# A minibinder against a Rhodopirellula HEAT repeat protein

The starting design was a 73-residue minibinder that laid its third and fourth helices across a largely helical, acidic face of a HEAT repeat domain-containing protein from Rhodopirellula. All structures and outcomes here are computational predictions, and none comes from an assay.

Target sequence: MMSENELSLSELESLARQENVHGKTVDCLLALQSDDEEVRTWAAEVLSGSVEPTADEEEEMAGLLETVLYEGEDGESWSPLASDQLYWTATMLGRLPQIDASTAKVLQELADTSADALASAAKRARSVLGRLGK

Starting design: SRLERELRRILGKDPSLEEYLRREPTEELRSAKKELQAAIREEMAAPPSRGAIRLGLKVAHAIYKRLDALAAA

The predicted pose of the binder on its target:
Amino acid sequence: MMSENELSLSELESLARQENVHGKTVDCLLALQSDDEEVRTWAAEVLSGSVEPTADEEEEMAGLLETVLYEGEDGESWSPLASDQLYWTATMLGRLPQIDASTAKVLQELADTSADALASAAKRARSVLGRLGK
Amino acid sequence: SRLERELRRILGKDPSLEEYLRREPTEELRSAKKELQAAIREEMAAPPSRGAIRLGLKVAHAIYKRLDALAAA
Repeated sequence: MMSENELSLSELESLARQENVHGKTVDCLLALQSDDEEVRTWAAEVLSGSVEPTADEEEEMAGLLETVLYEGEDGESWSPLASDQLYWTATMLGRLPQIDASTAKVLQELADTSADALASAAKRARSVLGRLGK
Repeated sequence: SRLERELRRILGKDPSLEEYLRREPTEELRSAKKELQAAIREEMAAPPSRGAIRLGLKVAHAIYKRLDALAAA
């Protein structure tokens, strides 16, 4: 049973056992910011598995990239949790068969980021853009 | 609402901002996106449900697309 604010640990464990998880991508990405380390770890586990993002979730993921990326732009200071969230959001966008130009633009902005705190997320974004032919 | 005020200040009928964006679109657009993100954060300050957060993400992307369209014009 899902809570209104955050996927529970038991819900994430259940999702991790499923194949072809749909409609839960953004919920899992949001769980990467949970105050509970175990929830954050299991959210990453679910995302690494068989999660299949939907086209509706593309817009939400683009908005998530924009919100998180520009939140830390002043001073180029991002938390490790923000960095992980950007990394996984980029990874999930790479699972879509195609992305809109507006989404690709914001993913390119992440790819062009030179901040050390975002090095792995930026590298992931560059890899995803390459695979999508952008 | 507060988000609407920030949007008008950044995007709307501020002649100095619009003219600056046409002249120096990359820098002013970056600044406008930062101010917009801050305004969205303030509107979302209360601990909202996941559904409200996800709606906010869609709205944020739509606003940034509009900013990009204005900069391209």

Binder helix 3 ran along the target from Thr67 to Asp74. Helix 4 set Arg50 and Arg54 against target Asp27, placed Ile53 and Leu57 on target Leu30 and Leu64, and continued toward target Glu66 and Lys105. Each new design was made from the best so far, the incumbent, and compared with it. All mutations were in the binder.

## Aspartate 14 to tyrosine, tyrosine 64 to arginine

Asp14 lay in a loop without lasting target contact, while Tyr64, on helix 4, rested on target Glu66 and Tyr70. The design came out far ahead in the prediction and became the incumbent. Arg64 formed salt bridges with target Glu66 and Glu109, and binder Lys33 and Gln37 also engaged that Glu66. Since Tyr14 made no steady contact, charge pairing by the arginine is the likelier cause, though the mutations were not separated.

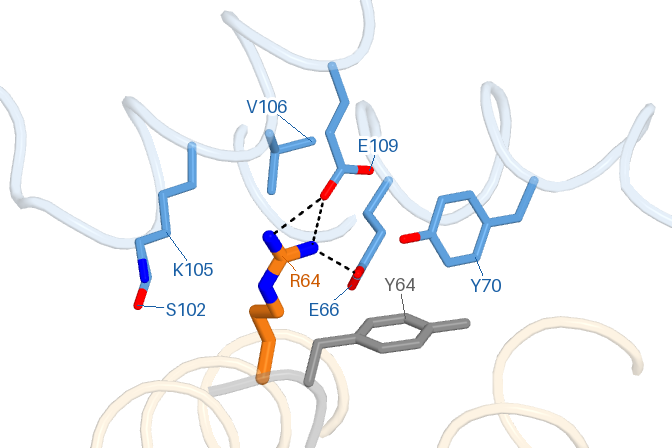
Tyrosine 64 to arginine near target Glu66, Tyr70 and Glu109, with the old side chain gray, the new orange and target residues blue. Each close-up shows one of several predicted models, with close polar atoms joined by dashes; the discussion ignores those that don't recur across predictions.

## Methionine 44 to tyrosine, lysine 65 to tyrosine

Met44, on helix 3, covered target Leu30 and Leu64; Lys65, on helix 4, grazed target Glu59, Asp100 and Ser102. A large predicted loss followed. Tyr44 kept both leucines and reached target Gln33 and Gln85, while Tyr65 leaned on target Asp100 and Ser102. These contacts do not explain the loss.

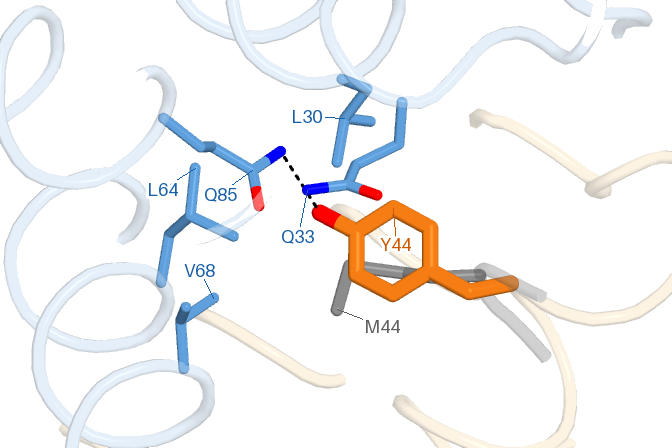
Methionine 44 to tyrosine among target Leu30, Gln33, Leu64 and Gln85.

## Glutamine 37 to alanine

From helix 3, Gln37 hydrogen-bonded to target Glu66 and lay against Thr67. The alanine design came out behind in the prediction. Its methyl group only brushed the threonine, so the missing bond and packing probably both mattered.

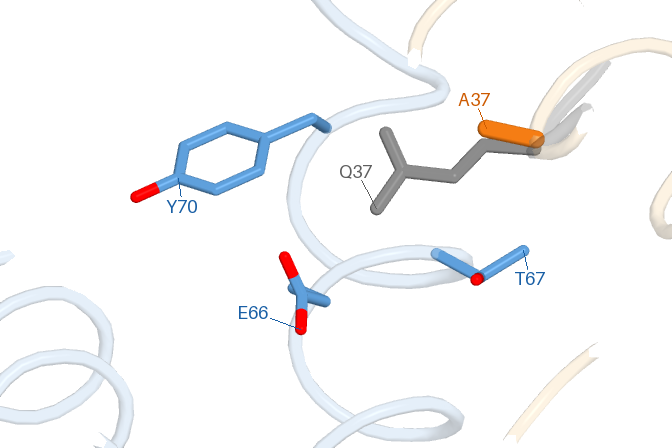
Glutamine 37 to alanine beside target Glu66, Thr67 and Tyr70.

## Isoleucine 40 to leucine, leucine 57 to proline

Ile40, on helix 3, touched target Thr67, and Leu57 nestled against target Glu60, Gly63 and Leu64. The pair fell far behind in the prediction, and the binder could not be placed reliably. Proline lacks the backbone hydrogen that a helix needs and may have disrupted helix 4, although Leu40 could have contributed.

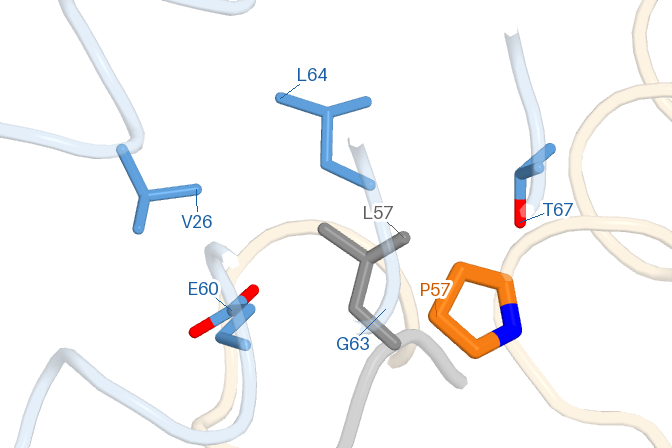
Leucine 57 to proline near target Glu60, Gly63 and Leu64.

## Leucine 57 to isoleucine, lysine 65 to threonine

Leu57 occupied the middle of the interface at target Leu64, whereas Lys65 skimmed its edge. The predicted loss was large. Ile57 kept the same three neighbours, Thr65 grazed target Ser102, and binder Gln37 lost its bond to target Glu66. Both new side chains branch at the beta carbon, which may have suited the helix poorly.

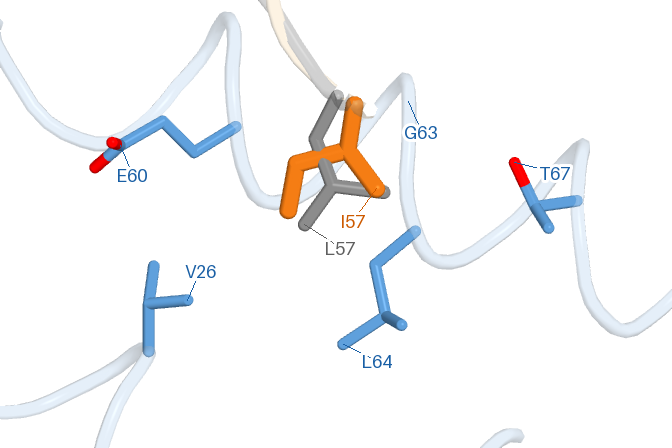
Leucine 57 to isoleucine against target Glu60, Gly63 and Leu64.

## Lysine 33 to glutamine, isoleucine 53 to leucine

Lys33, on helix 3, paired with target Glu66, and Ile53 sat on target Leu30. The prediction put this design behind. Leu53 retained the leucine contact, but Gln33 found no steady partner. Binder Gln37 and Arg64 also lost their polar links to target Glu66, though binder His61 gained one. A weakened network around that glutamate is a plausible cause, but neither mutation was tried alone.

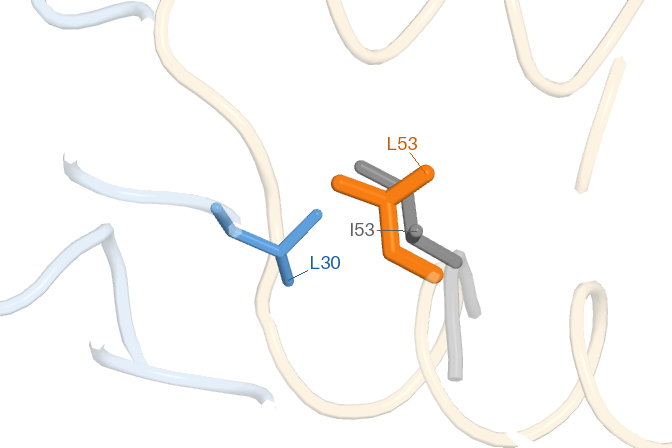
Isoleucine 53 to leucine beside target Leu30.

## Proline 47 to glycine

Pro47 lay in the loop between helices 3 and 4, with no sustained target contact. The mutation brought a predicted gain and was carried forward. Gly47 made no steady contact either; a more flexible loop may have let the helices settle better.

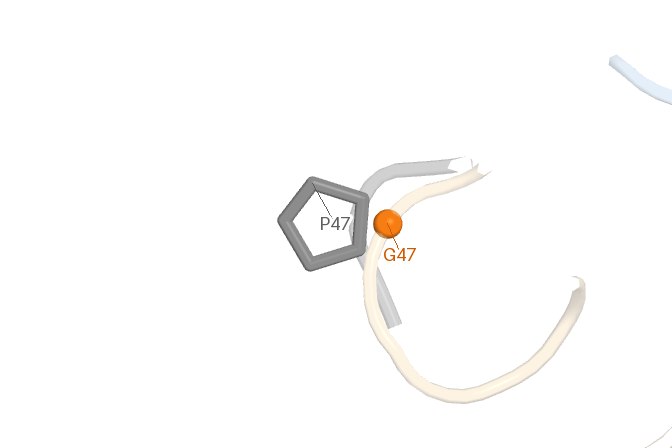
Proline 47 to glycine, with no target residue close enough to draw.

## Aspartate 68 to lysine

Near the end of helix 4, Asp68 hydrogen-bonded to target Ser102. Reversing its charge produced a predicted loss. Lys68 stood close to target Lys105, suggesting repulsion at a positive spot on this otherwise acidic stretch.

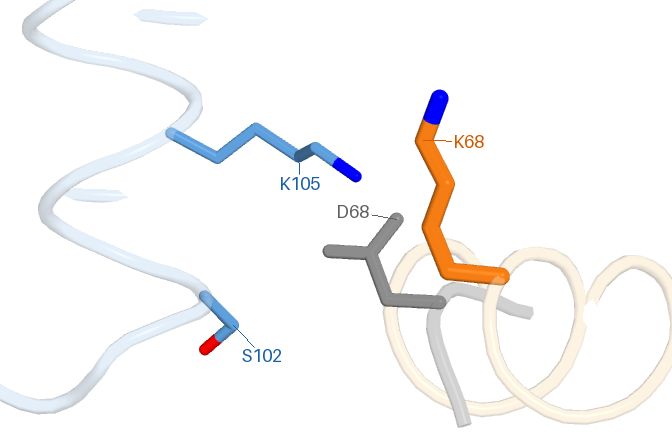
Aspartate 68 to lysine near target Ser102 and Lys105.

## Methionine 44 to isoleucine, arginine 54 to alanine

Met44 touched target Leu30, while Arg54 lay over target Val26 and formed salt bridges with Asp27 and Glu60. This design finished far behind in the prediction, with no dependable binding arrangement. Removing the arginine's charge pairs probably hurt, though the share owed to Ile44 is unknown.

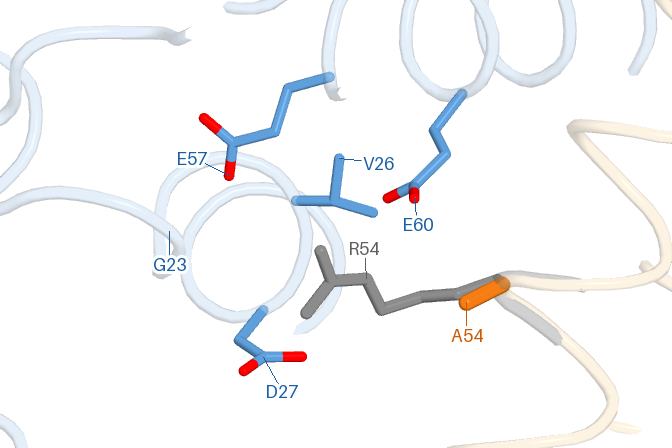
Arginine 54 to alanine, overlaid on the incumbent's pose near target Val26, Asp27 and Glu60.

## Glutamine 37 to asparagine, arginine 54 to histidine

Gln37 bonded to target Glu66, and Arg54 bridged target Asp27 and Glu60. Together the mutations gave a predicted loss. The shorter Asn37 bonded to target Thr67 instead. His54 preserved the packing but offered the two acids hydrogen bonds in place of salt bridges, perhaps only a partial substitute.

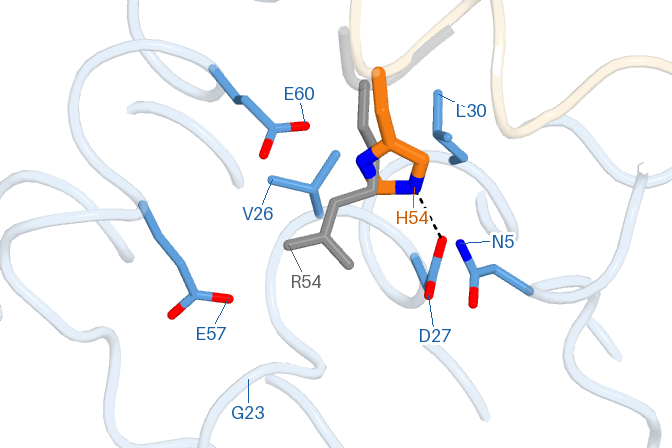
Arginine 54 to histidine among target Val26, Asp27 and Glu60.

## Arginine 54 to glutamine

Here Arg54, the partner of target Asp27 and Glu60, changed alone. The result was a large predicted loss, and the binder's position became uncertain. Glutamine can donate hydrogen bonds but is shorter and neutral, so polarity alone seemed insufficient.

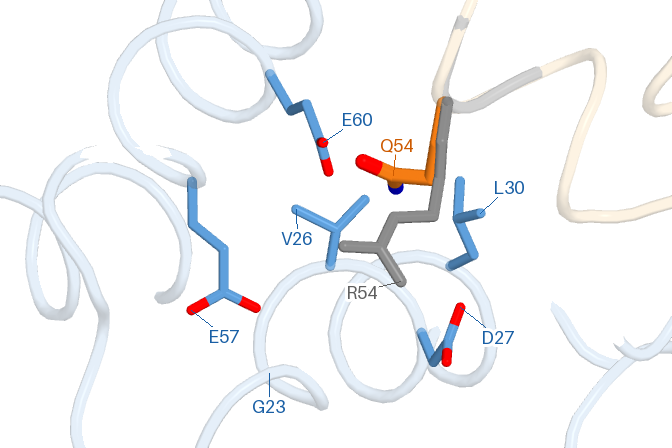
Arginine 54 to glutamine, overlaid on the incumbent's pose beside target Asp27, Glu57 and Glu60.

## Arginine 64 to isoleucine

Arg64 linked target Glu66 and Glu109. With isoleucine, the design came out far behind in the prediction. Ile64 held no lasting contact, the binder shifted, and its Lys33, Gln37 and Arg41 lost polar contacts. The arginine apparently helped keep both helices in register with the target.

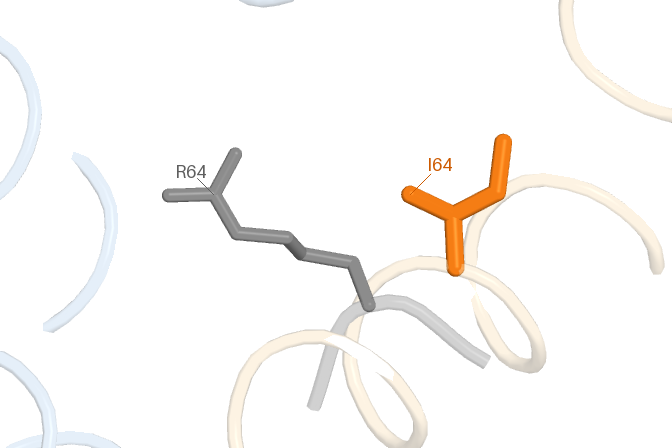
Arginine 64 to isoleucine, with the old binder laid onto the new pose and no target residue near enough to draw.

## Lysine 58 to arginine

Lys58, on helix 4, rested against target Glu60. The prediction was essentially level, and the incumbent stayed. Arg58 kept that contact and added a salt bridge to target Glu59, which may have done little more than repay the cost of displacing water.

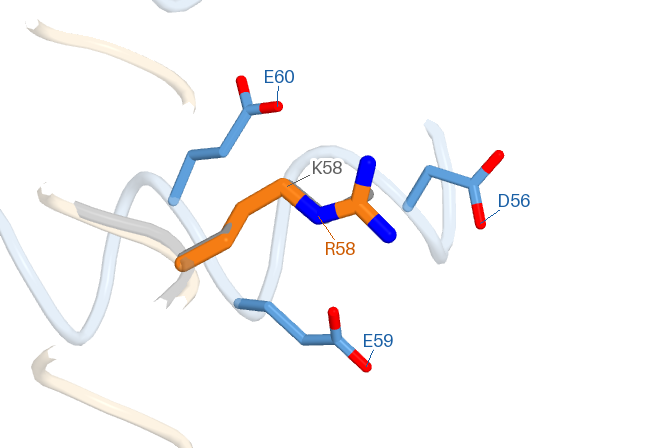
Lysine 58 to arginine near target Asp56, Glu59 and Glu60.

## Arginine 54 to phenylalanine

Arg54 combined packing against target Val26 with charge pairing to target Asp27 and Glu60. Phenylalanine left the design far behind in the prediction, without a trustworthy pose. Its ring offered bulk but presumably nothing to satisfy the carboxylates.

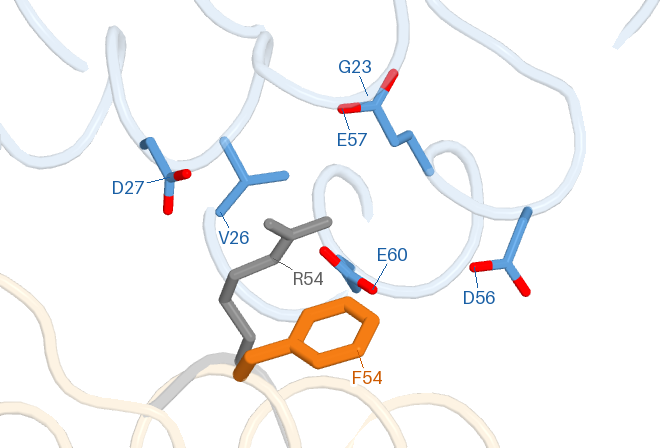
Arginine 54 to phenylalanine, overlaid on the incumbent's pose near target Val26, Asp27 and Glu60.

## Proline 48 to glycine

Pro48, next to Gly47 in the binder's loop, leaned on target Glu6. This design came out ahead in the prediction and replaced the incumbent. Gly48 merely brushed target Asn5, and binder Leu57 lost contact with target Gly63. The contacts do not account for the gain, which may again reflect loop freedom.

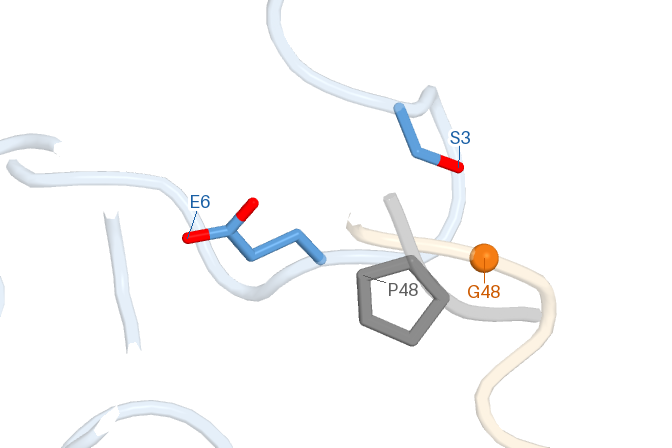
Proline 48 to glycine beside target Ser3 and Glu6.

## Methionine 44 to serine, lysine 65 to tryptophan

In this incumbent, Met44 covered target Leu30 and Leu64, and Lys65 formed salt bridges with target Glu59 and Asp100. The prediction was about even, so neither mutation was kept. Ser44 only grazed target Leu30 and Gln33, as Trp65 did target Ser102. The original contacts were perhaps dispensable, unless the two mutations offset each other.

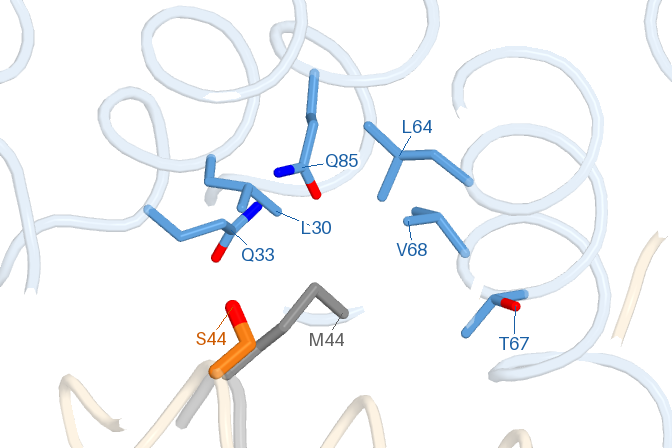
Methionine 44 to serine near target Leu30, Gln33 and Leu64.

## Isoleucine 40 to arginine, lysine 58 to threonine

Ile40 lay on target Thr67 and Lys58 on target Glu60. Changing both caused a large predicted loss. Arg40 kept the threonine contact and paired with target Glu71, while Thr58 moved to target Glu59. However, binder Gln37 lost its bond to target Glu66, and binder Arg41 let go of target Thr67. The long arginine may have displaced its neighbours, though Thr58 could share the blame.

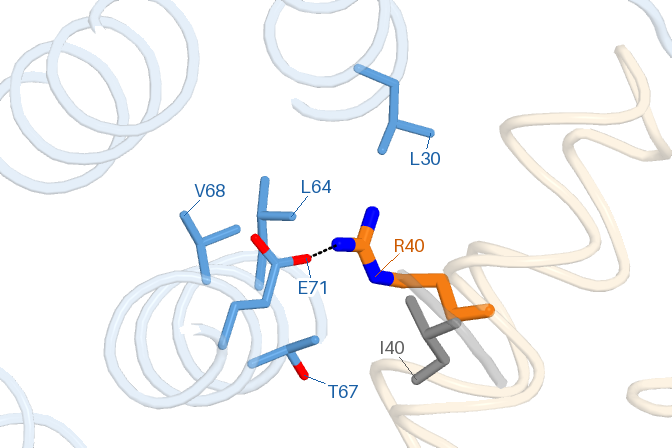
Isoleucine 40 to arginine beside target Thr67 and Glu71.

## The resulting design

The best design ranked far ahead of the start in the prediction, with a confidently modelled interface. It carried aspartate 14 to tyrosine, proline 47 to glycine, proline 48 to glycine and tyrosine 64 to arginine.

Final sequence: SRLERELRRILGKYPSLEEYLRREPTEELRSAKKELQAAIREEMAAGGSRGAIRLGLKVAHAIRKRLDALAAA

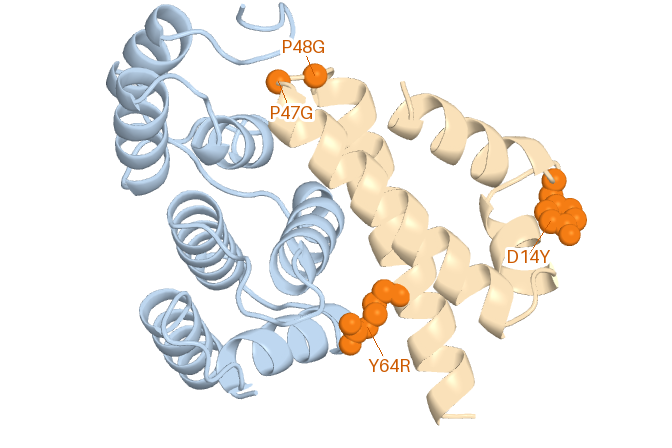
The whole final complex, with the target pale blue, the binder pale orange and side chains that differ from the start as orange spheres.

## What this target wants from a binder

The predictions favor arginine at two binder positions: 54, facing target Asp27, Glu57 and Glu60, and 64, facing target Glu66 and Glu109. They also favor glutamine at 37 to reach target Glu66, aspartate over lysine at 68 beside target Lys105, and glycine over proline at loop positions 47 and 48. Paired mutations give less certain support for keeping binder Lys33 and the nonpolar Ile40, Ile53 and Leu57.

They disfavor neutral replacements for either arginine and, more tentatively, proline or beta branching at binder position 57. Added salt bridges did not ensure a predicted gain, and designs that disturbed the polar network around target Glu66 consistently came out behind.